# Design review: a minibinder against tryparedoxin

The target was tryparedoxin from *Trypanosoma brucei brucei*.

Target sequence: MSGLAKYLPGATNLLSKSGEVSLGSLVGKTVFLYFSASWCPPCRGFTPVLAEFYEKHHVAKNFEVVLISWDENESDFHDYYGKMPWLALPFDQRSTVSELGKTFGVESIPTLITINADTGAIIGTQARTRVIEDPDGANFPWPN

Starting binder sequence: GMPEDFFRFRVKIAKNMIRRAYEEYRGRGEIEEFKAAFEEFMKYFKKSPRTREALYKLYRELV

The structures and binding changes described for each variant were computed, not measured.

## 1. M17K

The sequence containing M17K was predicted to bind the target more loosely than the starting design, which remained the baseline. In the binder's first helix, M17 had rested against target W39, C40, P41 and P42, whereas lysine reached only C40 and P42. A new hydrogen bond from binder N16 to target E107 did not rescue the mutant. The likely cost was placing a charge against a largely nonpolar loop.

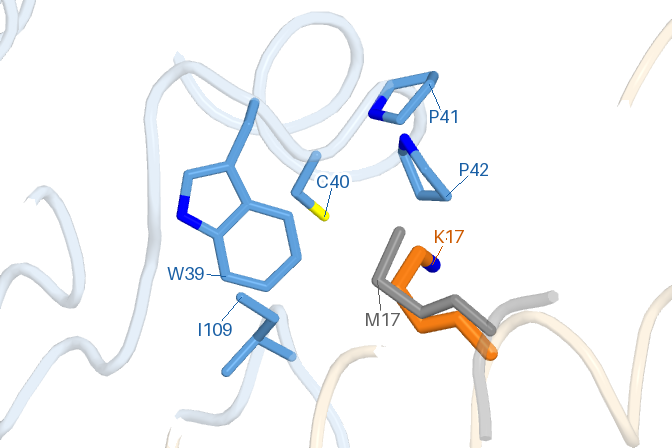
M17K beside target W39, C40, P41 and P42, with the old side chain in gray, the new one in orange and target residues in blue. The close-ups each come from a single predicted structure, whose polar contacts are dashed; the description keeps to bonds found in a majority of the models.

## 2. Y44W

The Y44W mutant was modelled as a slightly stronger binder than the baseline, and the edit was carried forward. In the binder's second helix, Y44 had touched target S38, W39 and R44, with a hydrogen bond to R44. Tryptophan kept these neighbours but gave up the bond. The bond was apparently dispensable, although the contacts did not explain the small gain.

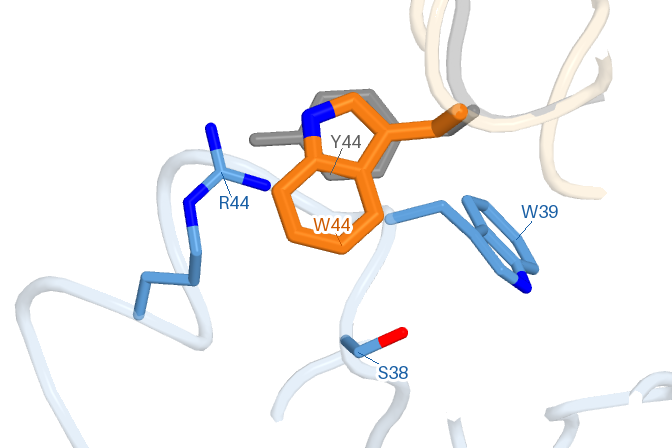
Y44W beside target S38, W39 and R44.

## 3. F9I

The binder bearing F9I was predicted to hold the target far better than the baseline, and it became the new baseline. F9, in the binder's first helix, had lain against target W70 and K102. Isoleucine retained both and also reached target S98. A compact, branched side chain probably fitted between W70 and the neighbouring target helix better than a broad, rigid ring.

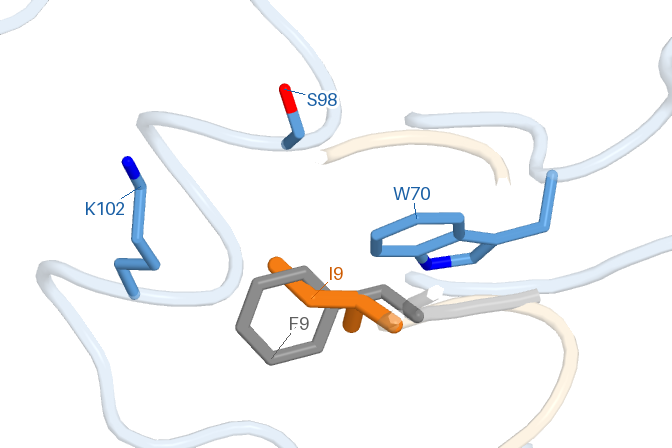
F9I with target W70, S98 and K102.

## 4. W44H

Against the baseline, now F9I+Y44W, W44H left predicted binding about unchanged and was not kept. Binder W44 had contacted target S38, W39, R44 and, in this baseline, D76. Histidine leaned only on W39 and formed a hydrogen bond to R44, while binder K12 gained contact with target E107. The new interactions may have offset the smaller contact area, so a large ring did not appear essential.

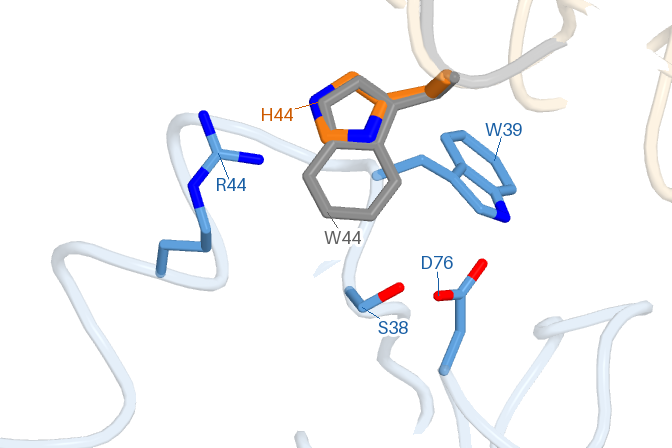
W44H with target S38, W39, R44 and D76.

## 5. P3N

The sequence containing P3N bound about as tightly as the baseline in the prediction, and the baseline stood. P3, in the binder's opening loop, had touched target R94 and S95. Asparagine kept only S95, and binder M2 also lost contact with R94. Those contacts between the binder's tip and target R94 seemed to contribute little.

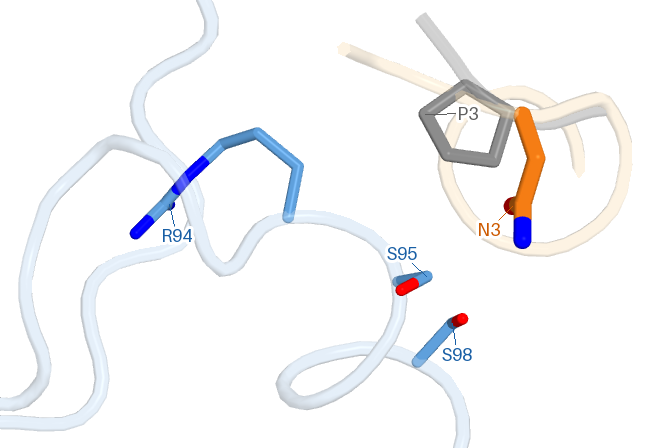
P3N near target R94, S95 and S98.

## 6. F6Y

The F6Y mutant was computed to be neither a stronger nor a weaker binder, and was set aside. In the first helix, binder F6 had sat among target W70, E72, R94 and V97. Tyrosine kept all but E72 and added hydrogen bonds to target R94 and the backbone of W70 and D71, while its own backbone bonded to target S98. Meanwhile, the hydrogen bond from binder R10 to the target backbone moved from W70 to D71. Polar groups must shed water to enter an interface, and the new bonds may only have repaid that cost.

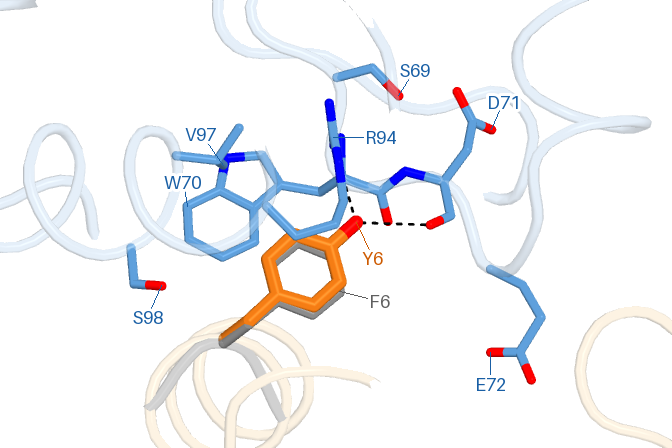
F6Y among target W70, D71, E72, R94, V97 and S98.

## 7. M17F

The binder bearing M17F was expected to stick about as well as the baseline, so methionine stayed. Binder M17 had contacted target W39 and C40 in this baseline, and phenylalanine met P41 and P42 instead. Both this mutant and M17K lost the W39 contact, yet only lysine lowered predicted binding. Nonpolar character therefore seemed to matter more than which part of the loop was covered.

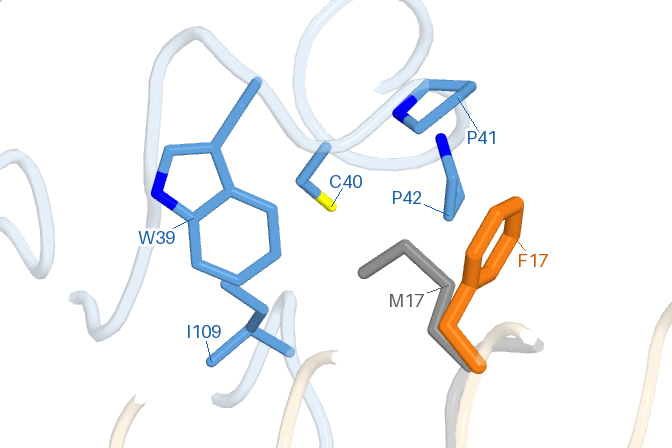
M17F beside target W39, C40, P41 and P42.

## 8. R10Y

Against the baseline, R10Y was predicted to give a slightly better binder, and the edit was adopted. R10, in the binder's first helix, had stretched across target W39, W70 and E72, forming a salt bridge with E72 and a hydrogen bond to the W70 backbone. Tyrosine covered the same residues and replaced those polar links with a hydrogen bond to E72. Binder T51 also gained a bond to E72, while binder F6 lost contact with it. An uncharged side chain may have suited the target's tryptophans well enough to outweigh the salt bridge.

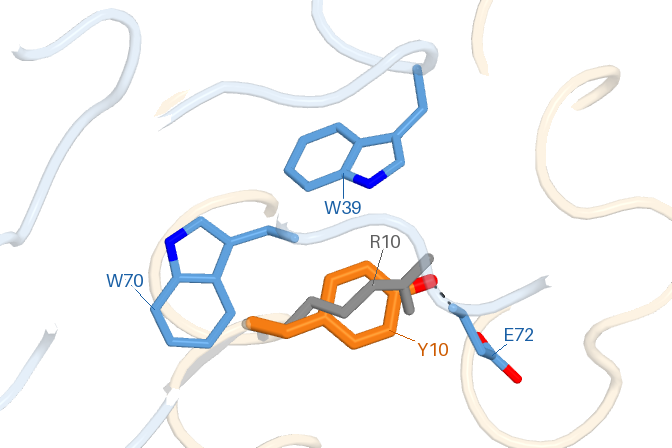
R10Y with target W39, W70 and E72.

## 9. I9F

The sequence containing I9F was predicted to bind more loosely, and the baseline remained F9I+R10Y+Y44W. The restored phenylalanine still touched target W70 and K102 but exchanged S98 for G101. Binder I13 lost contact with target W70, and binder D5 lost both its salt bridge to target K102 and an unfavourable approach to target E99. This reversal agreed with mutant 3 and suggested that the ring disturbed how the surrounding helix sat on the target.

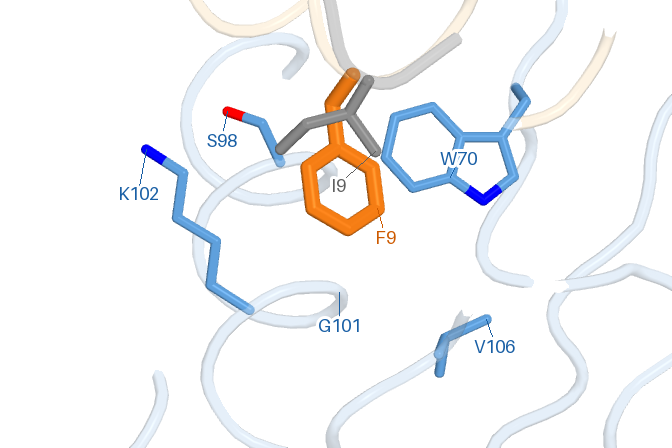
I9F with target W70, S98, G101 and K102.

## 10. S48R

The S48R mutant was modelled as binding neither more strongly nor more weakly, and was not retained. In the loop after the second helix, binder S48 had hydrogen-bonded to target E72 and N73. Arginine concentrated on E72, lying against it, bonding to its backbone and forming a salt bridge. Binder Y10 and T51 both lost their hydrogen bonds to that glutamate, so arginine appeared to displace existing partners without net benefit.

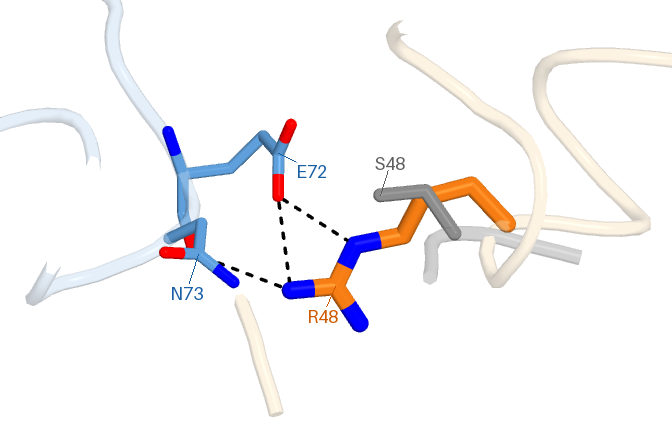
S48R beside target E72 and N73.

## 11. Y10V

The binder bearing Y10V was predicted to hold the target about as well as the baseline, which kept tyrosine. Valine still touched target W39, W70 and E72 but could not form the hydrogen bond to E72. Nearby, binder F6 regained contact with E72, and binder I13 traded target E107 for W39. Neither the ring nor the hydroxyl seemed necessary at position 10, which supported uncharged contact as the useful feature.

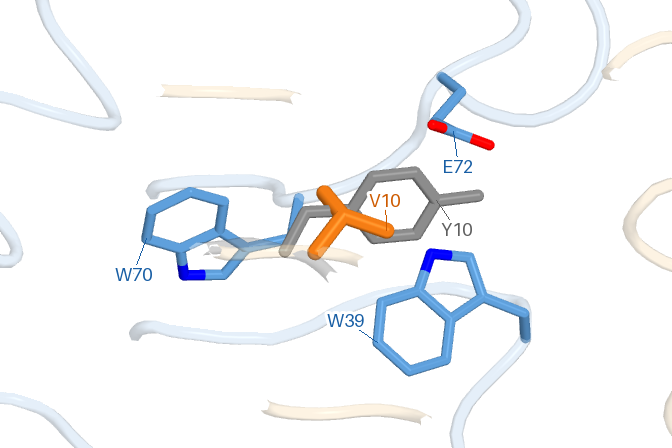
Y10V with target W39, W70 and E72.

## 12. F41V

Against the baseline, F41V left computed binding essentially unchanged and was not carried forward. F41, in the binder's second helix, had covered target W39 and P41, while valine reached only P41. Among other small shifts, binder M17 gained contact with P41. Other binder side chains already surrounded target W39, which may have made this ring expendable.

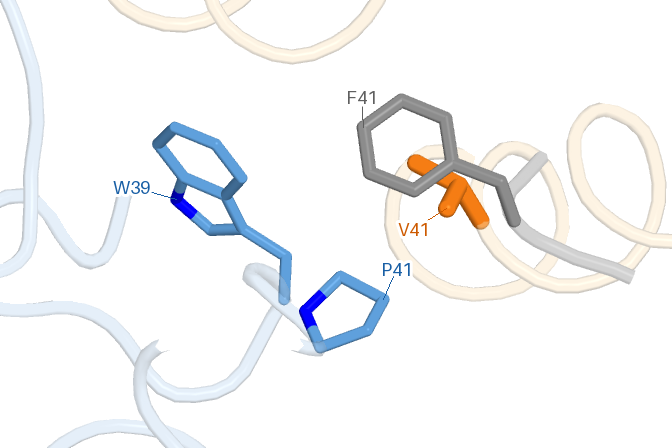
F41V beside target W39 and P41.

## 13. F45L

The sequence containing F45L was predicted to bind far more loosely and was discarded. Binder F45, also in the second helix, had rested on target W39, and leucine did too. The differences lay elsewhere: binder Y10 lost its contact and hydrogen bond with target E72, binder M2 replaced P3 against target R94, and binder D5 and F6 picked up target S98.

These shifts did not fully explain so large a drop, since mutants 10 and 11 had lost the same hydrogen bond without penalty. The phenyl ring may have supported target W39, or braced the binder's helices, in a way that leucine could not.

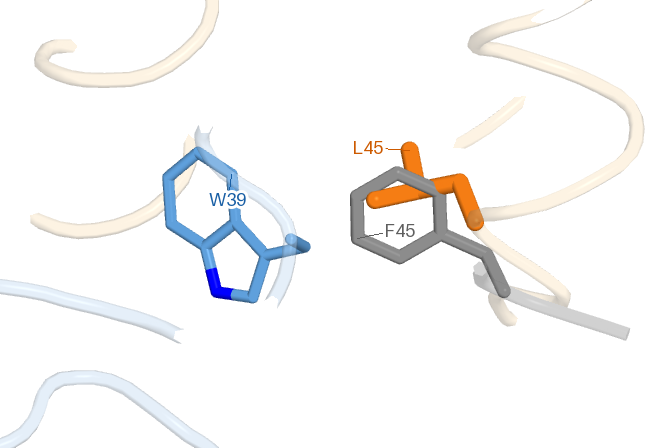
F45L beside target W39.

## 14. R20Y

The R20Y mutant was predicted to be neither a stronger nor a weaker binder, and the baseline stood. R20, in the binder's first helix, had only grazed target S108, and tyrosine made no consistent contact with the target. The position probably lay too near the edge of the interface for this exchange to matter.

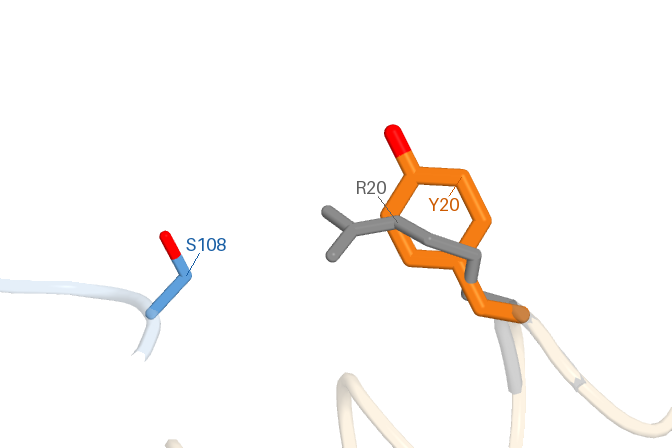
R20Y near target S108.

## 15. I13K

The binder bearing I13K was expected to stick far worse than the baseline, and the edit was rejected. Binder I13, in the first helix, had nestled against target W70, E107 and I109. The mutant could not be placed reliably on the target, so its contacts could not be interpreted. A plausible cause was the cost of burying a charge beside the nonpolar W70 and I109.

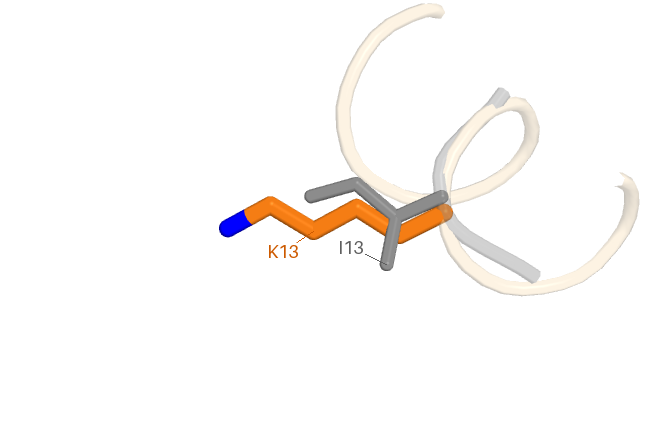
I13K with the old binder laid onto the new pose, where no target residue is close enough to be drawn.

## The resulting design

The best design was F9I+R10Y+Y44W, which had a confidently modelled interface and was predicted to bind far better than the start. F9I supplied the large step, and Y44W and R10Y each added a slight one.

Final binder sequence: GMPEDFFRIYVKIAKNMIRRAYEEYRGRGEIEEFKAAFEEFMKWFKKSPRTREALYKLYRELV

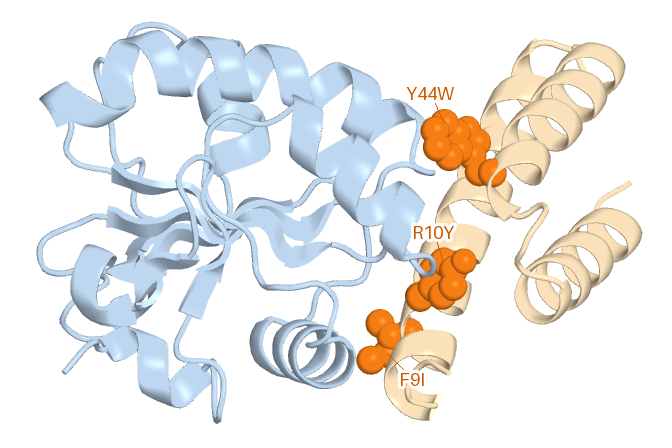
The whole final complex, with the target in pale blue, the binder in pale orange and the side chains of F9I+R10Y+Y44W as orange spheres.

## What this target wants from a binder

The predictions favoured a mostly nonpolar binder face over target W39 and W70. Binder positions 9, 13 and 45 mattered most among those tested. Position 9 preferred compact isoleucine to phenylalanine, position 13 preferred isoleucine to lysine, and position 45 preferred aromatic phenylalanine to leucine.

The surrounding binder positions were more permissive. Position 17 accepted either methionine or phenylalanine, and position 10 did equally well with uncharged tyrosine or valine. At position 44, tryptophan slightly outperformed tyrosine, and histidine about matched tryptophan. The single alternatives tried at positions 3, 6, 20, 41 and 48 made little difference, even when they brought new hydrogen bonds or a salt bridge.

The predictions argued against lysine at binder positions 13 and 17, phenylalanine at 9 and leucine at 45. Overall, they favoured refining the shape of the nonpolar contacts over adding polar bonds around them.